Editing a minibinder against a Portibacter RNA-binding protein

The target is an RNA-binding protein from Portibacter, or possibly one domain of it.

Target sequence: MPIKDILSNFIKQNKITPGYYNAKVQQIWEAKMGPSVNKHTRSVILSKDQLYIKVDSAPLKNEFMLSKDKIIALLNKELGSEIIKKIFIN

Starting binder sequence: SVLMERFAKLLVRVITLLEKGIDENDISSVEGPILDLLDKMSDVVAKMIEEVAGVPPSSEPAKQIKNFSKNFKSLAKSIIAFLKANQ

Computed backbone of the complex, before any changes:
């Protein structure tokens, strides 16, 4: 078993897991979305398998609403597992 | 809680650095930072225990985090040792 899988399994099997993935998805969002998106992002919160994104740009909100499946796929790829099932853009 | 969020962020940083060392098969540049972060994680756990000392029913989550932190620290150090031995 690769060492990275040992790390991933350790996190998944422990009660701290919800807090970890919330912090990790926030790091990924900040790193991957670029300065313009980050400027307009007010919050990124993962609760269980539901991701809540709050943005203060109507054009950006509309773009994200049209790209929900793409955003989920990108973030889950970076998370290394299918953590996010639904996304809500507010 | 604020302390739980701080703990989770420290954990993300340690795992990111461990994964970097694993991917590069070289832990030398990240070992110091990892050990510093593990110490900070221990400090956060100590603060969680201190905050709940006068409220016994709420101490159980802090004990669970303490055990998690101890076990993770042991795992992280084992990974560091493995990578150093396989340079």
């Amino acid at each position: 078993m690769p060492i990275k899988d040992i790390l991933s399994n350790f996190i998944k099997q422990n009660k701290i897991t919800p807090g970890y993935y919330n912090a990790k998805v926030q790091q990924i969002w900040e790193a991957k979305m670029g300065p313009s998106v980050n400027k307009h992002t007010r919050s990124v919160i993962l609760s269980k398998d539901q991701l809540y994104i709050k943005v203060d740009s109507a054009p950006l909100k509309n773009e994200f609403m049209l790209s929900k499946d793409k955003i989920i796929a990108l973030l889950n790829k970076e998370l290394g597992s299918e953590i996010i099932k639904k996304i809500f853009i507010n | 809680s604020v302390l739980m969020e701080r703990f989770a962020k420290l954990l993300v940083r340690v795992i990111t650095l461990l994964e970097k060392g694993i991917d590069e098969n070289d832990i030398s540049s990240v070992e110091g930072p990892i050990l510093d972060l593990l110490d900070k994680m221990s400090d956060v756990v100590a603060k969680m225990i201190e905050e709940v000392a006068g409220v016994p029913p709420s101490s159980e989550p802090a004990k669970q985090i303490k055990n998690f932190s101890k076990n993770f620290k042991s795992l992280a150090k084992s990974i560091i040792a493995f990578l150093k031995a396989n340079q």

Every structure and every effect on binding described here is a computed prediction, not a measurement.

Adding L75M to the binder should make binding much weaker. In the starting design, L75 on the binder's third helix rests against target I6 and F10. Methionine keeps F10 but meets target L7 in place of I6. Both side chains are hydrophobic, so the likely issue is shape, with branched leucine fitting better than a long, flexible chain. The starting design remains the incumbent, meaning the best design so far.

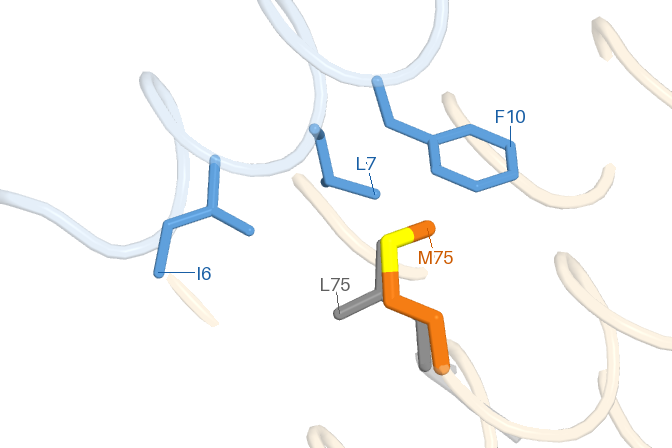
Binder edit L75M beside target I6, L7 and F10, with the old side chain in gray, the new one in orange and target residues in blue. Throughout, dashed lines are the polar contacts of just the one model drawn; the discussion ignores those that don't recur across predictions.

After A76K, the binder is predicted to gain affinity over the incumbent. Neither alanine nor lysine at this third-helix position keeps steady contact with the target, but the first helix changes its contacts. Binder F7 and L11 gain target F10, and binder I15 trades target I11 for L7. Binder A8 and L18 loosen from target G19 and L7, respectively. The benefit is therefore probably indirect. A76K is carried forward.

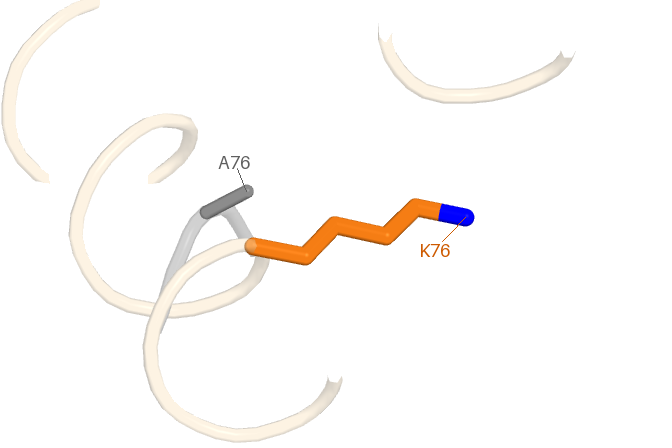
Binder edit A76K, with no target residue near enough to draw.

Modelled binding by the I65L and S74K mutant resembles that of the incumbent. Both positions lie on the third helix, and neither engages the target steadily before or after the edits, which may explain why even an added charge passes unnoticed. Neither edit is kept.

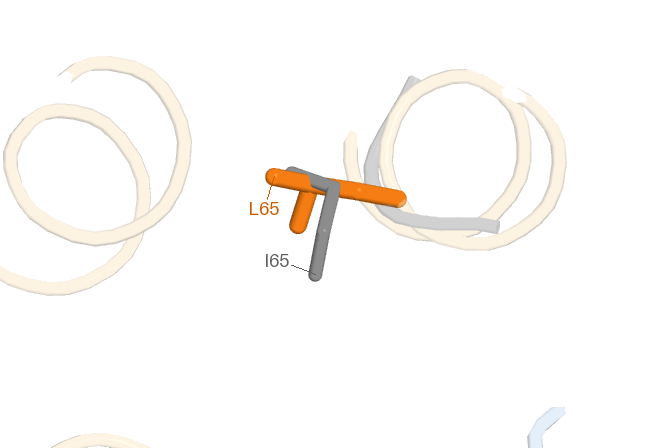
Binder edit I65L, with no target residue close enough to appear.

Against the target, the E5Q mutant is expected to perform on par with the incumbent. The edit removes a negative charge from the first helix while preserving size, and neither side chain has a lasting partner on the target. E5 stays.

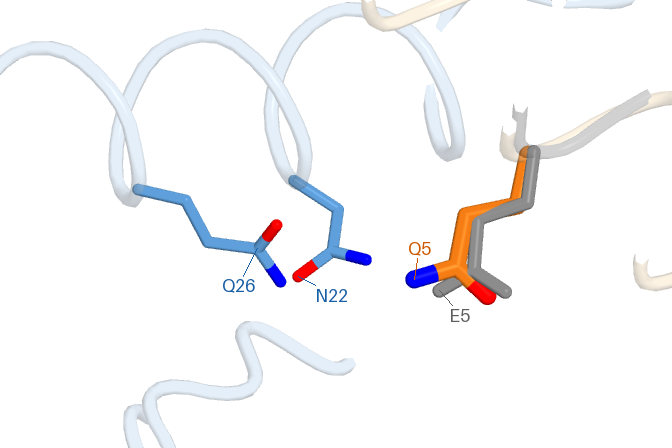
Binder edit E5Q, shown with target N22 and Q26.

Here is the prediction for the I79T and F82M mutant: it binds the target worse. On the third helix, binder I79 only grazes target I3 and L7, and threonine grazes just I3. Binder F82 lies against target I3, as does its methionine replacement, while binder L75 picks up target I6. Losing either the aromatic ring or isoleucine's hydrophobic bulk could be costly, but this mutant cannot separate them. Both edits are dropped.

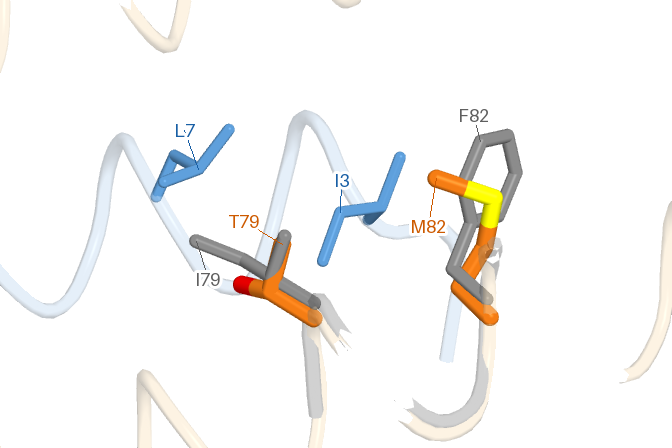
Binder edits I79T and F82M near target I3 and L7.

The combined A8N and I15V change seems, in the model, to help greatly. Both edits fall on the first helix. Binder A8 only brushes target G19, Y20 and A23, whereas asparagine settles against G19 and Y20. Glycine has no side chain, so it plausibly leaves room that the larger residue fills. Binder V15 retains isoleucine's contacts with target L7 and Y20 despite being smaller. Neither edit can take the credit alone, and both join A76K in the new incumbent.

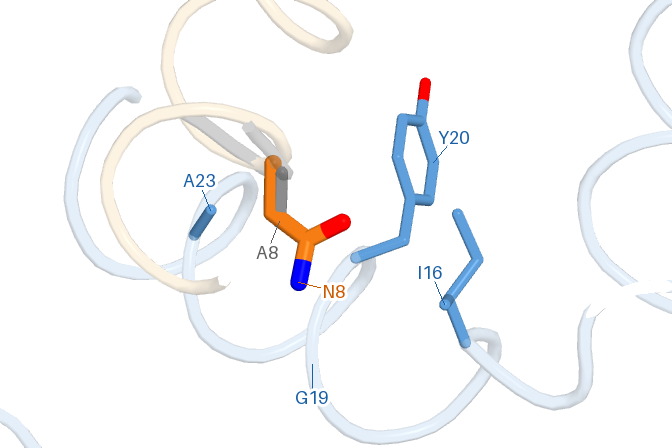
Binder edit A8N among target I16, G19, Y20 and A23.

Adding F82W should leave binding about the same. Near the end of the third helix, tryptophan covers target I3 just as phenylalanine does. The larger ring finds no new partner, which suggests that phenylalanine already supplies enough surface. The incumbent keeps F82.

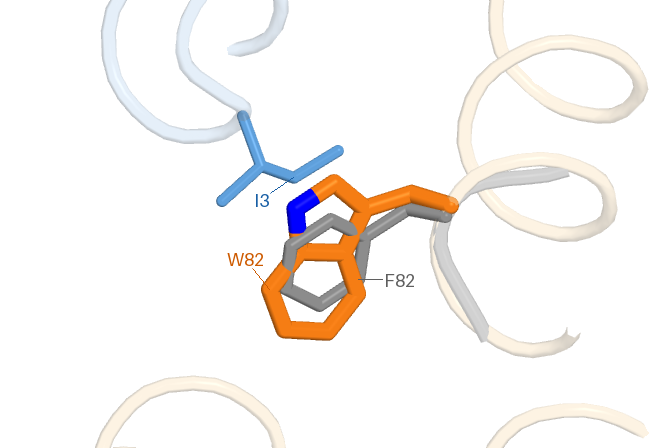
Binder edit F82W next to target I3.

After S69F and N71K, the binder shows a large computed loss in affinity relative to the incumbent. On the third helix, binder N71 sits against target F10 and N14 and forms a hydrogen bond to N14. Lysine retains only the F10 contact. Binder position 69 has no steady contact as either serine or phenylalanine. The lost pairing of asparagines is the natural suspect, although S69F could also disturb the binder itself. Both edits are discarded.

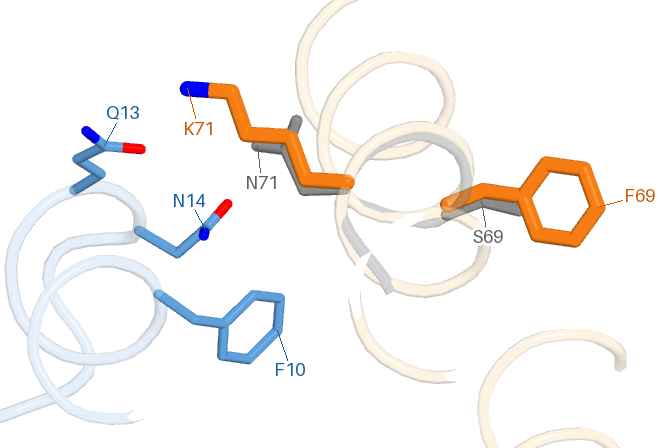
Binder edits S69F and N71K, shown with target F10, Q13 and N14.

Predicted binding by the T16V and I22V mutant is close to the incumbent's. On the first helix, binder T16 forms a hydrogen bond to target Q27. Valine has a similar shape but no hydroxyl, and simply leans on Q27. Shortening binder I22 removes its faint contact with target I3 and K4. This hydrogen bond thus appears replaceable by packing, but the incumbent stands.

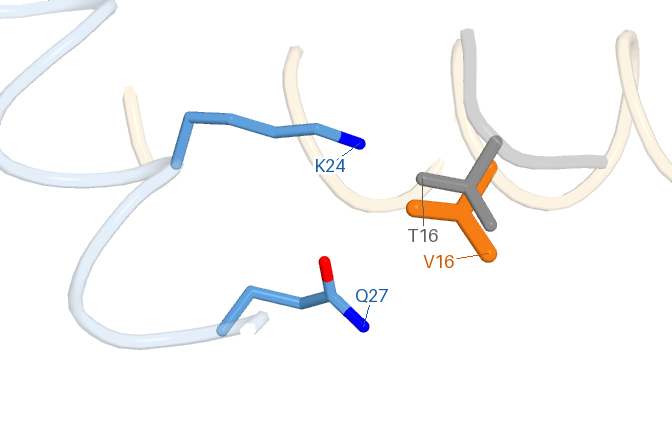
Binder edit T16V beside target K24 and Q27.

Against the target, the I22T mutant should do about as well as the incumbent. Like valine, threonine gives up the light touch on target I3 and K4. With both a nonpolar and a polar replacement tolerated, this end of the first helix probably contributes little. I22 is retained.

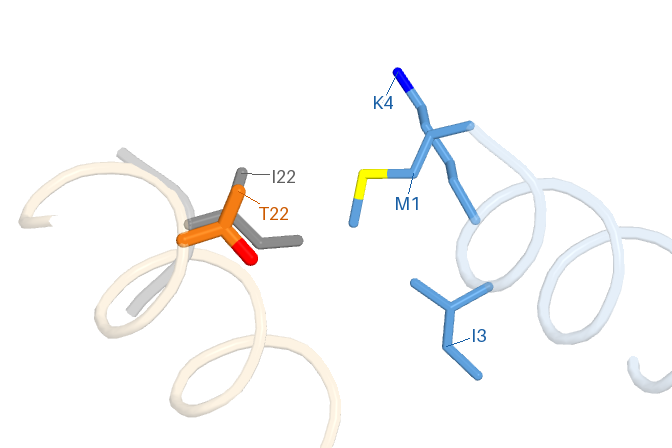
Binder edit I22T near target M1, I3 and K4.

For the L11I and G54D mutant, the prediction is this: it binds about the same. Binder L11, on the first helix, touches target F10, I11 and Y20. Isoleucine keeps the aromatic partners and loses target I11, so contact with the rings may be sufficient. Binder position 54 lies in a loop and engages the target in neither form. Neither edit is adopted.

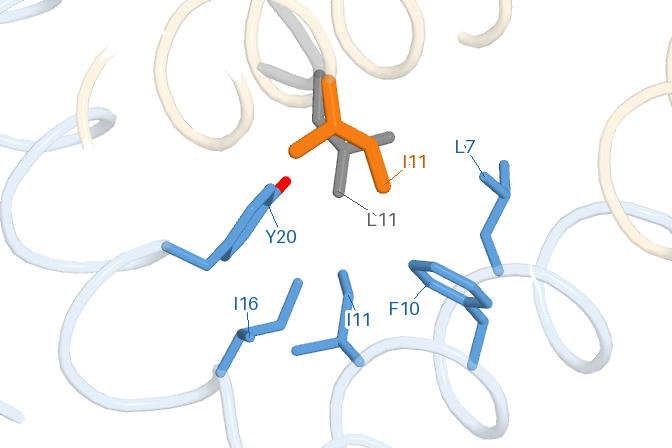
Binder edit L11I among target L7, F10, I11, I16 and Y20.

The F7Y and F72L change appears to hurt predicted binding badly. Binder F7, on the first helix, and F72, on the third, both press against target F10. Tyrosine maintains that contact, but leucine hardly reaches it. Binder F68 also loses target F10, and binder L75 loses target L7. The aromatic cluster seems to loosen, though the cause could be the missing ring, the added hydroxyl or both. The incumbent is unchanged.

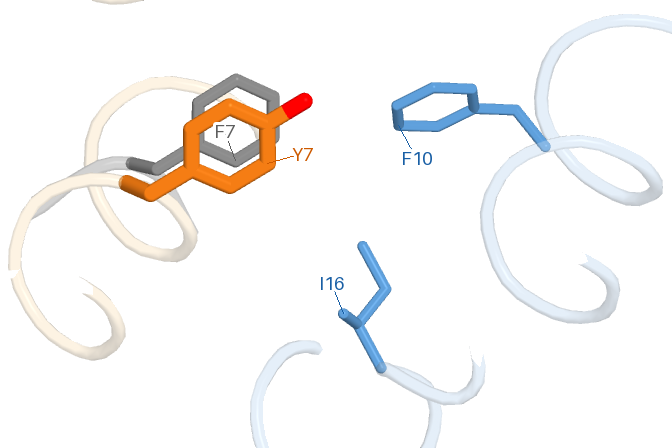
Binder edit F7Y beside target F10 and I16.

Adding N71V should weaken binding greatly. Valine still touches target F10, but its side chain cannot form a hydrogen bond and it loses target N14. Binder F68 also loses N14, and binder F72 and L11 lose target F10 and I11, respectively. New contacts from binder F7, L18 and I22 to target I16, L7 and K4 evidently do not compensate. This single edit isolates position 71 and, with the lysine mutant, suggests that the bond to N14 helps align the surrounding packing. N71 stays.

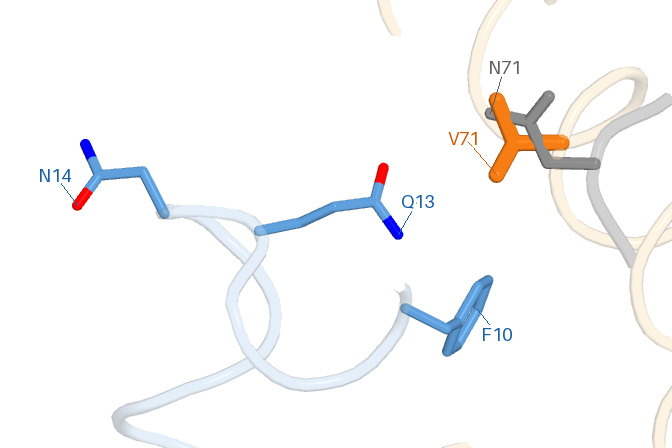
Binder edit N71V, shown with target F10, Q13 and N14.

After K9N and V12N, predicted affinity falls far below the incumbent's. On the first helix, binder V12 nestles among target Y20, A23, K24 and Q27, while binder K9 only skims target A23 and Q26. The mutant cannot be placed reliably on the target, so its contacts are unknown. Burying a polar amide in valine's place is a plausible cost, but K9N may contribute. Both edits are rejected.

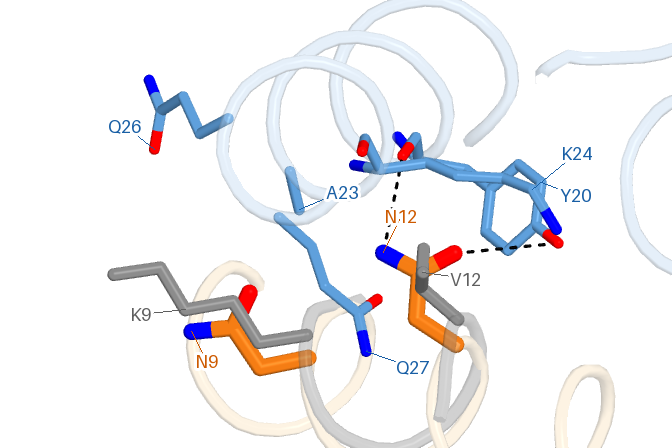
Binder edits K9N and V12N with target Y20, A23, K24, Q26 and Q27.

Computed binding by the I79S mutant roughly matches the incumbent's. Serine keeps a marginal contact with target I3 and gives up target L7, while binder L75 gains target I6. Tolerance of a small polar residue here points toward F82M as the cause of the earlier loss with I79T, although the incumbent has since changed. I79S is not kept.

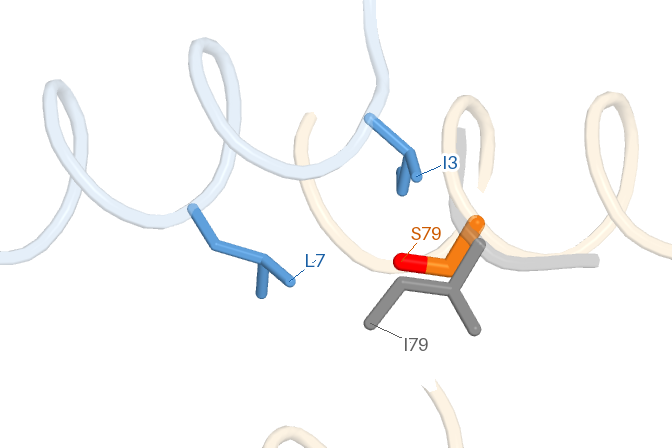
Binder edit I79S near target I3 and L7.

Against the target, the M4Y and V12I mutant is predicted to perform far worse than the incumbent. Before the edits, binder M4, early in the first helix, rests on target I16, and binder V12 fits among target Y20, A23, K24 and Q27. Afterward, no trustworthy bound arrangement emerges. Both edits add bulk, so crowding is a reasonable guess, but it cannot be assigned to either position. Neither is retained.

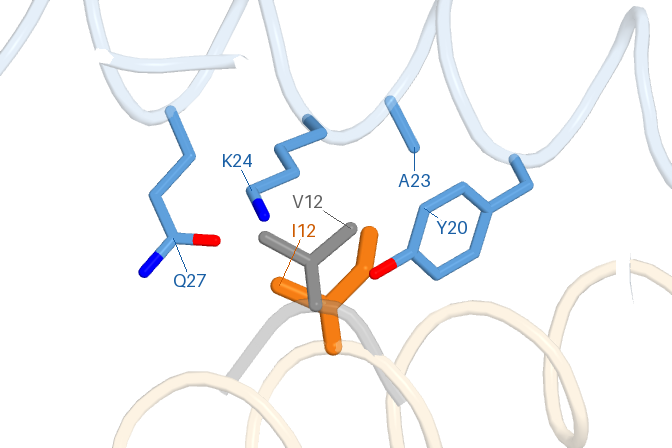
Binder edit V12I among target Y20, A23, K24 and Q27.

The best design overall carries A8N, I15V and A76K. It has a confidently modelled interface and is predicted to bind far better than the starting design.

Final binder sequence: SVLMERFNKLLVRVVTLLEKGIDENDISSVEGPILDLLDKMSDVVAKMIEEVAGVPPSSEPAKQIKNFSKNFKSLKKSIIAFLKANQ

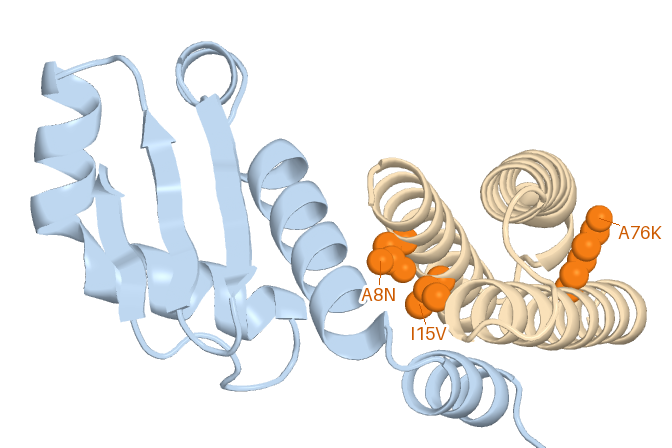
The whole final complex, with the target in pale blue, the binder in pale orange and the side chains changed from the start as orange spheres.

The predictions favor a binder that surrounds target F10 with hydrophobic side chains: phenylalanines at 7, 68 and 72, leucine at 75, and leucine or isoleucine at 11. Beside this cluster, they favor asparagine at 71, with its hydrogen bond to target N14. Around target Y20, they favor a compact valine at 12 and the combination of binder N8 and V15. Binder M4 covers target I16, an aromatic residue at 82 appears to suit target I3, and lysine at 76 helps without steady contact of its own.

The predictions argue against methionine at 75 and against replacing N71. On the less direct evidence of paired edits, they also discourage a polar or larger residue at 12, altering F7 and F72 together, and removing the ring at 82. Binder positions 5, 16, 22, 54, 65 and 74 tolerate the substitutions tried, as 79 tolerates serine, but none of these mutants offers a predicted gain.